The target was a stress-response A/B barrel domain-containing protein from Sulfoacidibacillus.

Target sequence: MVEHVVLIKWKADVSEAEKQHLLESLKALRDQIEGIQELRVGHNFSARSLGYDAGLVVTFADVESLSSYGPHPLHQKVAVRLNQAADLLALDFHPL

Starting minibinder: GEVEIKVVILEYDPAFDDYFVLIIEKDDPNKVRAAFIPKHVAEELAEKGEGAEIVYEGGKISSPLLSEEAIEILNKAIEYGEENREKLYAV

Predicted structure:
């Protein structure tokens, strides 16, 4: 089991409509890409997040599924726009 | 060496009036770059199809049949994809 975590900090010139569109596009990936066990995305509501505005958590069965997710065209479609709109921090872990 | 490029047009995005494409090197299909290109460039590529004879050499594309604007836009997309490959795969 692999947990893939991405923290999203929007750049100053990104509209609320674009933010919403990008988060919905991430949410839609659950049904578009094989190997995703769970996918959750949402807005940050906490003040302790060092300015990060949103978060994504994706659960994969194994590292191979995660490795296939990265280059997948439908993930890349969202990733290209997301990387232009936000500062991103990602980490991956095996649950203890 | 000189490498033949294929541009695969996948989806129109009405919010930005542009197209999502994959830029693929024919001799290394695992080396794929994702991009959004303007509608008029996508339409030019669709009209010319594989007859555009797009080749990649020395970090740049050329084509005898594509407009200079289309070539410039595709080269910018390739450069962005190369500069950001690791990050785009990791997020």
């Amino acid at each position: 089991m692999v947990e893939h975590v991405v923290l999203i900090k929007w750049k100053a010139d990104v509209s609320e409509a674009e933010k919403q569109h990008l988060l919905e596009s991430l949410k839609a990936l659950r049904d578009q890409i094989e190997g995703i066990q769970e996918l959750r995305v949402g807005h940050n509501f906490s003040a302790r997040s060092l300015g990060y505005d949103a978060g994504l958590v994706v659960t994969f069965a194994d590292v191979e599924s995660l490795s296939s997710y990265g280059p997948h065209p439908l993930h890349q479609k969202v990733a290209v726009r997301l990387n232009q709109a936000a500062d991103l921090l990602a980490l991956d872990f095996h649950p203890l | 060496g000189e490498v033949e490029i294929k541009v695969v047009i996948l989806e129109y995005d009405p919010a930005f009036d542009d197209y999502f494409v994959l830029i693929i090197e024919k001799d290394d299909p695992n080396k794929v770059r994702a991009a959004f290109i303007p509608k008029h460039v996508a339409e030019e590529l669709a009209e010319k199809g594989e007859g555009a004879e797009i080749v990649y050499e020395g970090g740049k594309i050329s084509s005898p049949l594509l407009s200079e604007e289309a070539i410039e836009i595709l080269n910018k997309a390739i450069e962005y994809g190369e500069e950001n490959r690791e990050k785009l795969y990791a997020v």

All structures and binding changes were computed by a model that predicted and judged each variant's interface; none was measured.

The first candidate had aspartate in place of the binder's Glu11, which formed a salt bridge with target Lys77, and leucine in place of Lys87, which hydrogen-bonded to target Asn83. It came out about level in the prediction, so the starting design remained the reference. Asp11 kept the bridge, while Leu87 lay against target Leu88. Preserving the charge probably made the shorter acid tolerable.

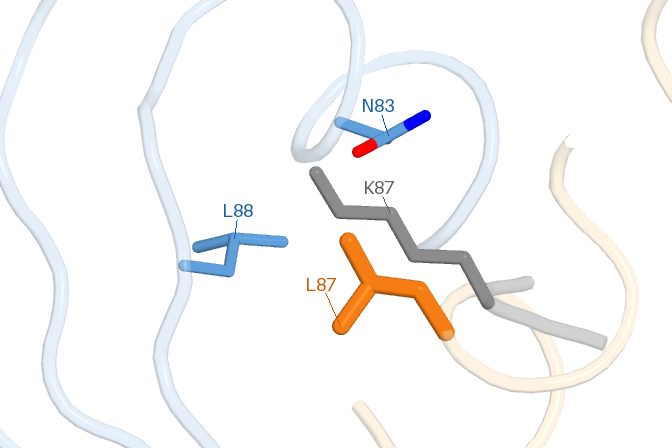
Leucine (orange) in place of Lys87 (gray), with target Asn83 and Leu88 in blue. Throughout, dashed lines are the polar contacts of just the one model drawn; the text goes by what most predictions agree on, which may be fewer bonds.

Next came tryptophan in place of Asp13, a salt-bridge partner of target Arg81. The predicted effect was negative. The indole touched target His21, Lys77 and Arg81, but apparently could not make up for losing the charge pair and binder Lys87's hydrogen bond to target Asn83.

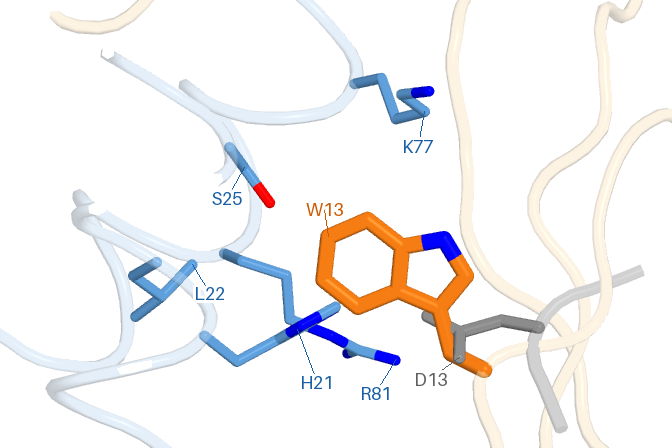
Tryptophan in place of Asp13, near target His21, Lys77 and Arg81.

Glutamate in place of Phe36 was paired with glycine in place of Lys87. The phenylalanine had rested against target Lys77, Val80 and Arg81, the lysine against target Asn83. This candidate fell far behind in the prediction. The model could not place it reliably, leaving no contacts to interpret; lost hydrophobic packing or a helix loosened by glycine could have contributed.

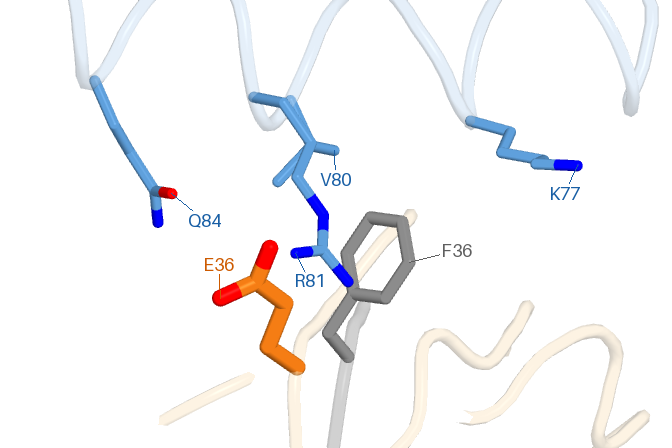
Glutamate in place of Phe36, with target Lys77, Val80 and Arg81.

The binder's second strand received methionine in place of Phe20 and phenylalanine in place of Leu22. Both original residues touched target Pro73, and Phe20 also reached target Gln76 and Lys77. The predicted effect was strongly negative. Again no dependable arrangement emerged, suggesting that hydrophobicity alone was not enough along this strand.

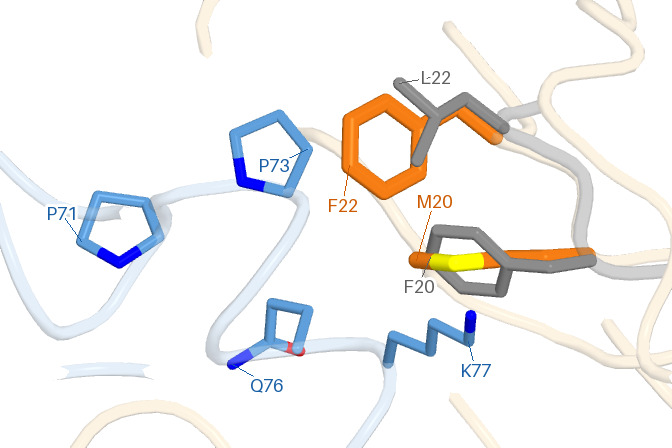
Methionine in place of Phe20 and phenylalanine in place of Leu22, with target Pro73, Gln76 and Lys77.

Phenylalanine went in place of both Glu11, the partner of target Lys77, and Ala15, a loop residue without a steady contact. The candidate came out ahead in the prediction and became the reference. Phe11 traded the salt bridge for packing against target Leu74 and Lys77, and Phe15 covered target Ala17, Glu18 and His21. Added buried surface may have helped, though this comparison could not separate the mutations.

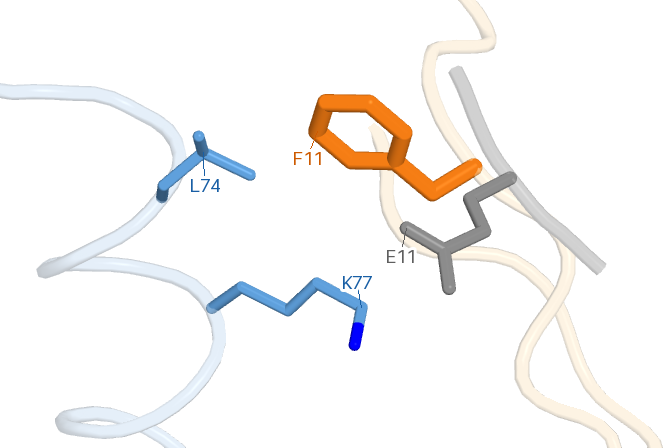
Phenylalanine in place of Glu11, beside target Leu74 and Lys77.

Valine in place of Asp18, which paired with target Arg81, accompanied leucine in place of Phe36, which touched target Lys77, Val80 and Arg81. The prediction put this candidate far behind. Val18 made no lasting contact, Leu36 missed target Lys77, and binder Asp13 also lost its salt bridge. Stripping target Arg81 of both acidic partners was plausibly costly.

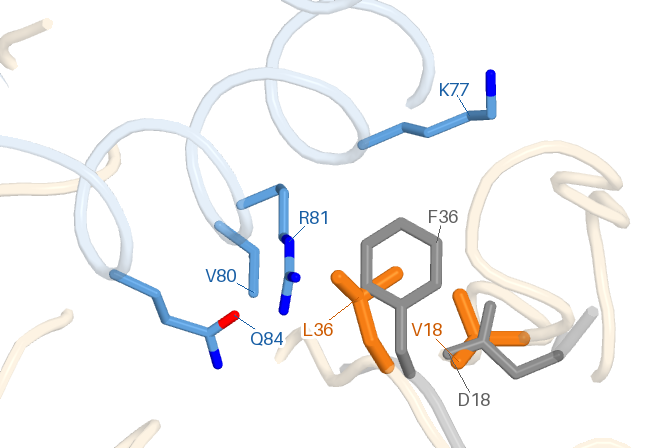
Leucine in place of Phe36 and valine in place of Asp18, with target Lys77, Val80 and Arg81.

Alanine in place of Phe36 was then tried alone, at the same target patch. Its predicted effect was negative. The methyl group only grazed target Arg81, suggesting that a large ring was needed to cover target Val80 and the hydrocarbon stems of the nearby basic residues.

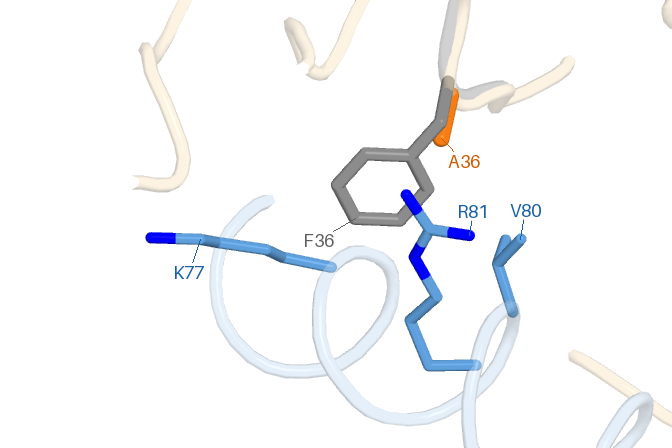
Alanine in place of Phe36, facing target Lys77, Val80 and Arg81.

Three mutations came together: isoleucine in place of Phe11, asparagine in place of Phe16 and aspartate in place of Tyr89. On the target, these rings had respectively touched Leu74 and Lys77; Glu18 and Arg81; and Gly70, Pro71 and Gln76. The predicted effect was large and negative. Each replacement kept only part of its patch, with Asp89 hydrogen-bonding to target Gln76. Lost aromatic packing was a likely cause, though no single mutation could be blamed.

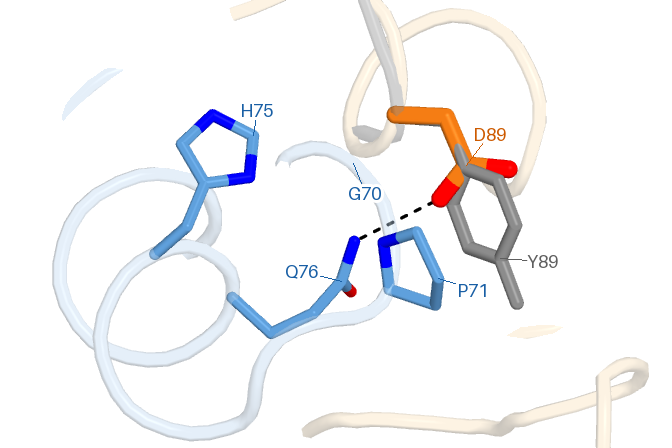
Aspartate in place of Tyr89, with target Gly70, Pro71 and Gln76.

Another candidate carried tyrosine in place of Phe20, then against target Gln76 and Lys77, and histidine in place of Lys87, then just brushing target Asn83. It landed far behind in the prediction. Yet Tyr20 kept its packing and hydrogen-bonded to the target backbone at Pro73 and Lys77, while His87 bonded to target Asn83. The contacts did not explain the result.

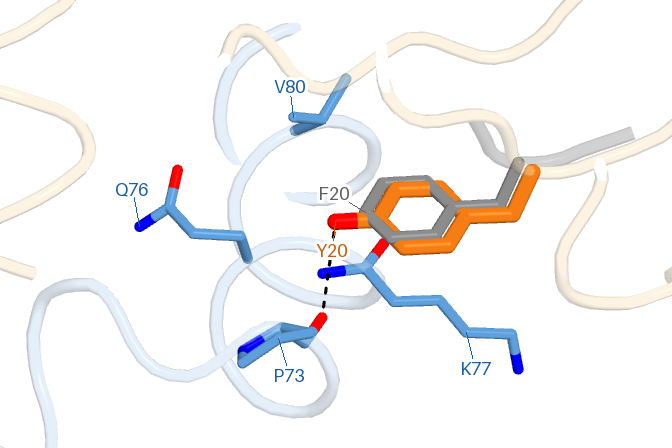
Tyrosine in place of Phe20, near target Pro73, Gln76 and Lys77.

Tryptophan in place of Leu10, which skimmed target Pro73, was combined with leucine in place of Phe15, which covered target Ala17, Glu18 and His21. The pair had a negative predicted effect. Trp10 settled against target Pro73 and Leu74, but Leu15 retained only target His21. The loss at the loop may have outweighed the new packing.

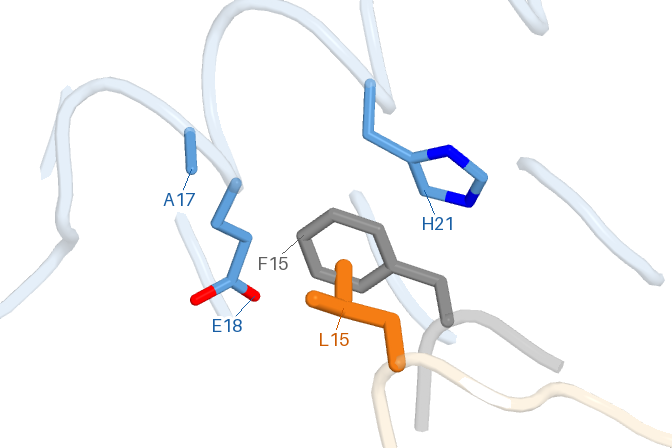
Leucine in place of Phe15, with target Ala17, Glu18 and His21.

Glutamate in place of Phe11, which lay against target Leu74 and Lys77, restored the starting residue. This candidate moved ahead in the prediction and became the reference. The salt bridge to target Lys77 returned, and charge pairing seemed to suit the site better than a ring. Phe15, now the only difference from the start, evidently accounted for the earlier gain.

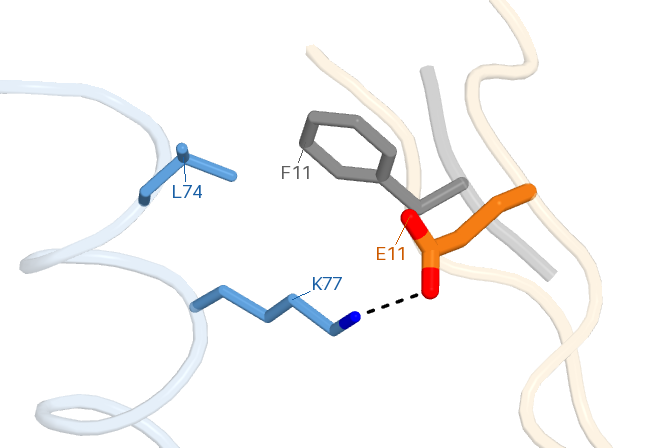
Glutamate in place of Phe11, beside target Leu74 and Lys77.

The next candidate had aspartate in place of Phe16, tyrosine in place of Ile24 and phenylalanine in place of Tyr89. Phe16 had touched target Glu18 and Arg81, Tyr89 target Pro71 and Gln76, and Ile24 nothing consistently. The predicted effect was strongly negative. Asp16 gained a salt bridge to target Arg81 but lost target Glu18, Phe89 kept its contacts, and Tyr24 found none. Removing the loop's ring was a plausible but unisolated cause.

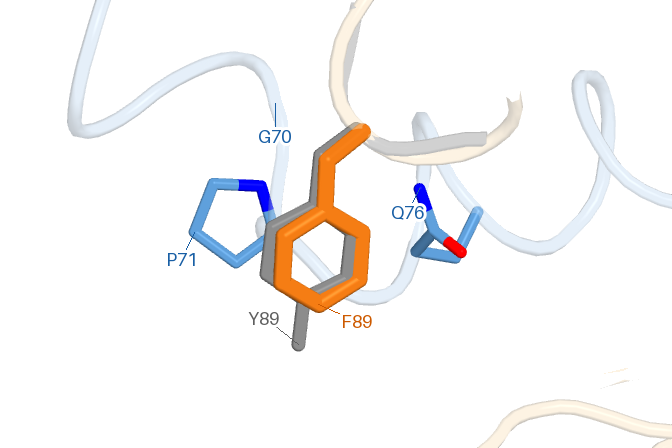
Phenylalanine in place of Tyr89, with target Gly70, Pro71 and Gln76.

Valine in place of Phe15 changed only the residue spanning target Ala17, Glu18 and His21. The candidate came out far behind in the prediction. Valine reached only His21, probably being too short to lie along this target helix as the ring had.

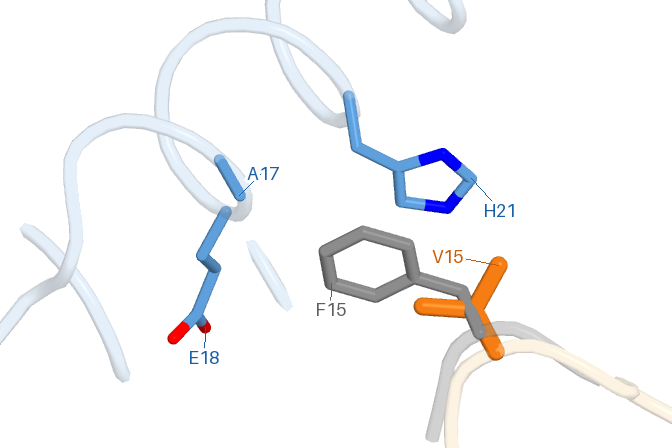
Valine in place of Phe15, near target Ala17, Glu18 and His21.

Tyrosine in place of Phe36, over target Lys77, Val80 and Arg81, came with glutamine in place of Arg33 and lysine in place of Glu79, both without steady target contacts. The predicted effect was positive, and all three mutations entered the reference. Tyr36 kept the packing and added a hydrogen bond to the backbone of target Lys77; binder Tyr80 gained one to that of target Gln84. The new hydroxyl may have helped, but Gln33 and Lys79, though still out of contact, could have acted indirectly.

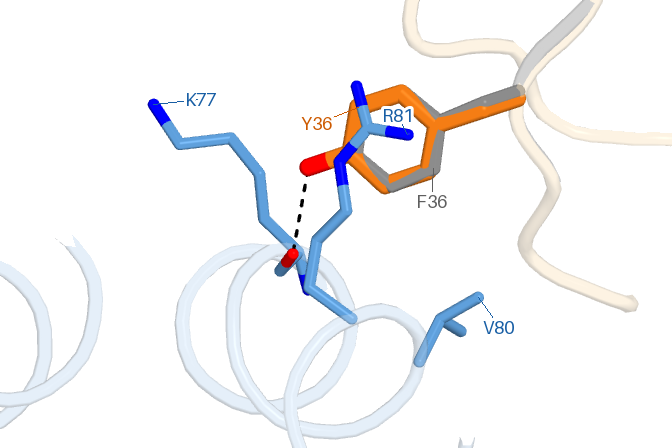
Tyrosine in place of Phe36, facing target Lys77, Val80 and Arg81.

Tyrosine was then put in place of binder Leu88, which sat against target Ala79, Val80 and Asn83. The prediction left it far behind. Its backbone bond to target Gln76 survived, but contact with target Ala79 vanished, as did hydrogen bonds from binder Tyr80 and Asn84. The ring was probably too bulky and shifted the binder's helix.

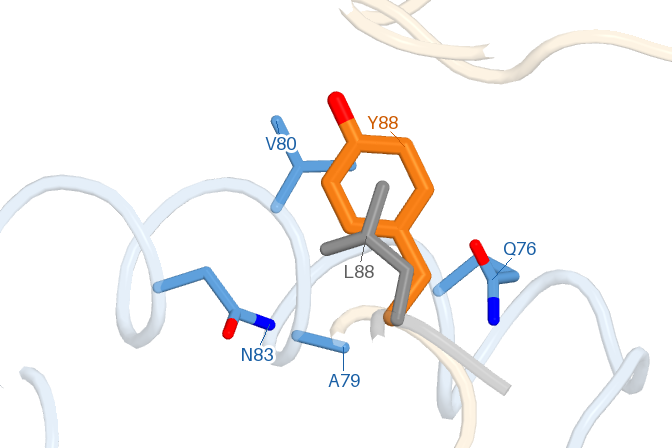
Tyrosine in place of binder Leu88, with target Gln76, Ala79, Val80 and Asn83.

Leucine in place of Asp13, lysine in place of Tyr80 and leucine in place of Val91 were tested together. Asp13 had paired with target Arg81, Tyr80 had bonded to target Asn83 and Gln84, and Val91 had touched target Leu88. A large negative effect was predicted. Leu91 additionally reached target Ala79, but Leu13 made only glancing contact and Lys80 no steady one. The lost polar links seemed the likeliest explanation.

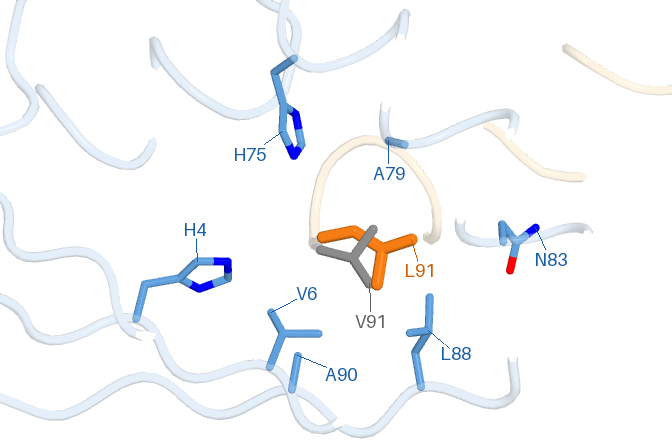
Leucine in place of Val91, near target His4, His75, Ala79 and Leu88.

Methionine in place of Val91 altered just the terminal residue, which touched target Leu88 and bonded through its backbone to target His4 and His75. The predicted effect was roughly neutral, and the reference stood. Methionine kept those contacts and added target Ala79, Leu82 and Asn83, perhaps offset by hydrogen bonds lost from binder Tyr80 and Lys87.

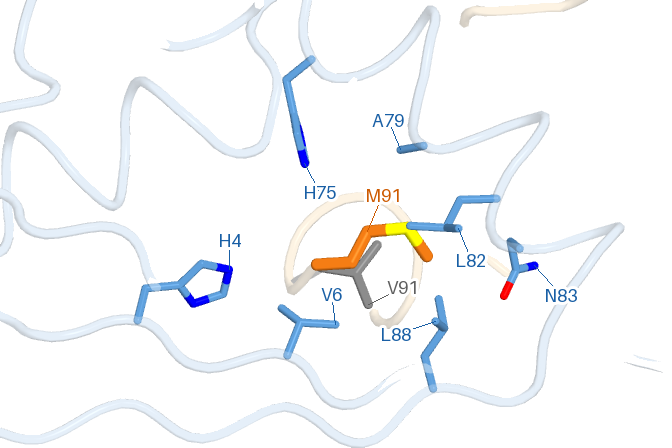
Methionine in place of Val91, with target Ala79, Leu82, Asn83 and Leu88.

Isoleucine in place of Glu11, the partner of target Lys77, was joined by histidine in place of Tyr36, which covered target Lys77, Val80 and Arg81. This candidate trailed far behind in the prediction. Ile11 held no contact. His36 kept the backbone bond and added a hydrogen bond to target Arg81, but no longer packed against target Lys77. A looser hold on that lysine may have been responsible.

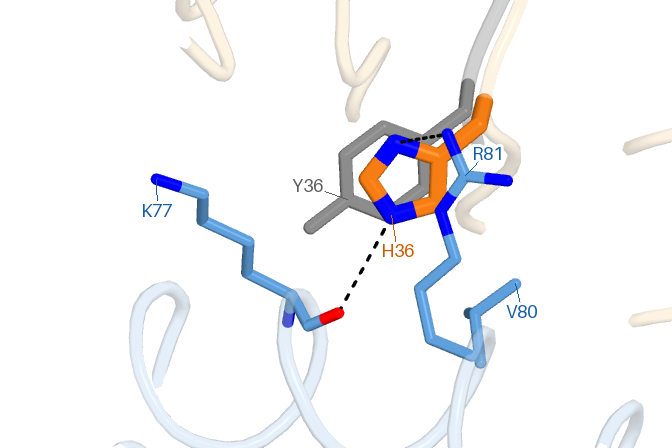
Histidine in place of Tyr36, facing target Lys77, Val80 and Arg81.

The best design carried phenylalanine in place of Ala15, glutamine in place of Arg33, tyrosine in place of Phe36 and lysine in place of Glu79. It came out far ahead of the start in the prediction, with a confidently modelled interface.

Final sequence: GEVEIKVVILEYDPFFDDYFVLIIEKDDPNKVQAAYIPKHVAEELAEKGEGAEIVYEGGKISSPLLSEEAIEILNKAIKYGEENREKLYAV

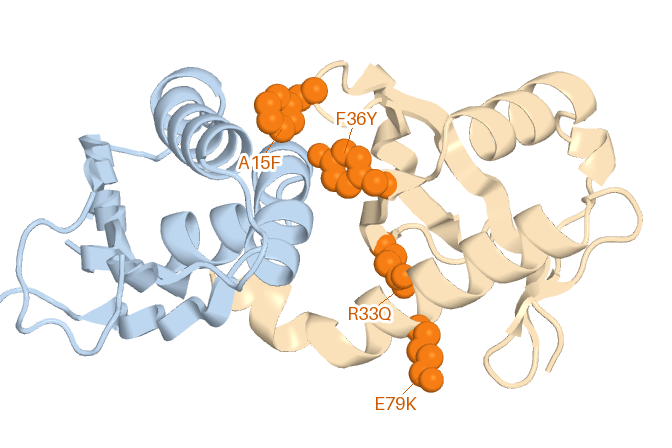
The final complex, with the target pale blue, the binder pale orange and side chains differing from the start as orange spheres.

Overall, the predictions favored aromatic packing flanked by acids along the target helix bearing Lys77, Val80 and Arg81. On the binder, that meant tyrosine or phenylalanine at 36, an acid at 11 for target Lys77, and aspartate at 13 for target Arg81. They also favored phenylalanine at 15 against the target's His21 helix and leucine at 88. Combined mutations gave less certain support for keeping binder Phe16, Asp18, Phe20, Tyr80 and Tyr89, while position 91, anchored through its backbone, tolerated a longer side chain. The changes to avoid were shrinking the rings at 15 or 36, trading salt bridges for hydrophobic bulk and crowding position 88; extra contacts alone did not ensure better predicted binding.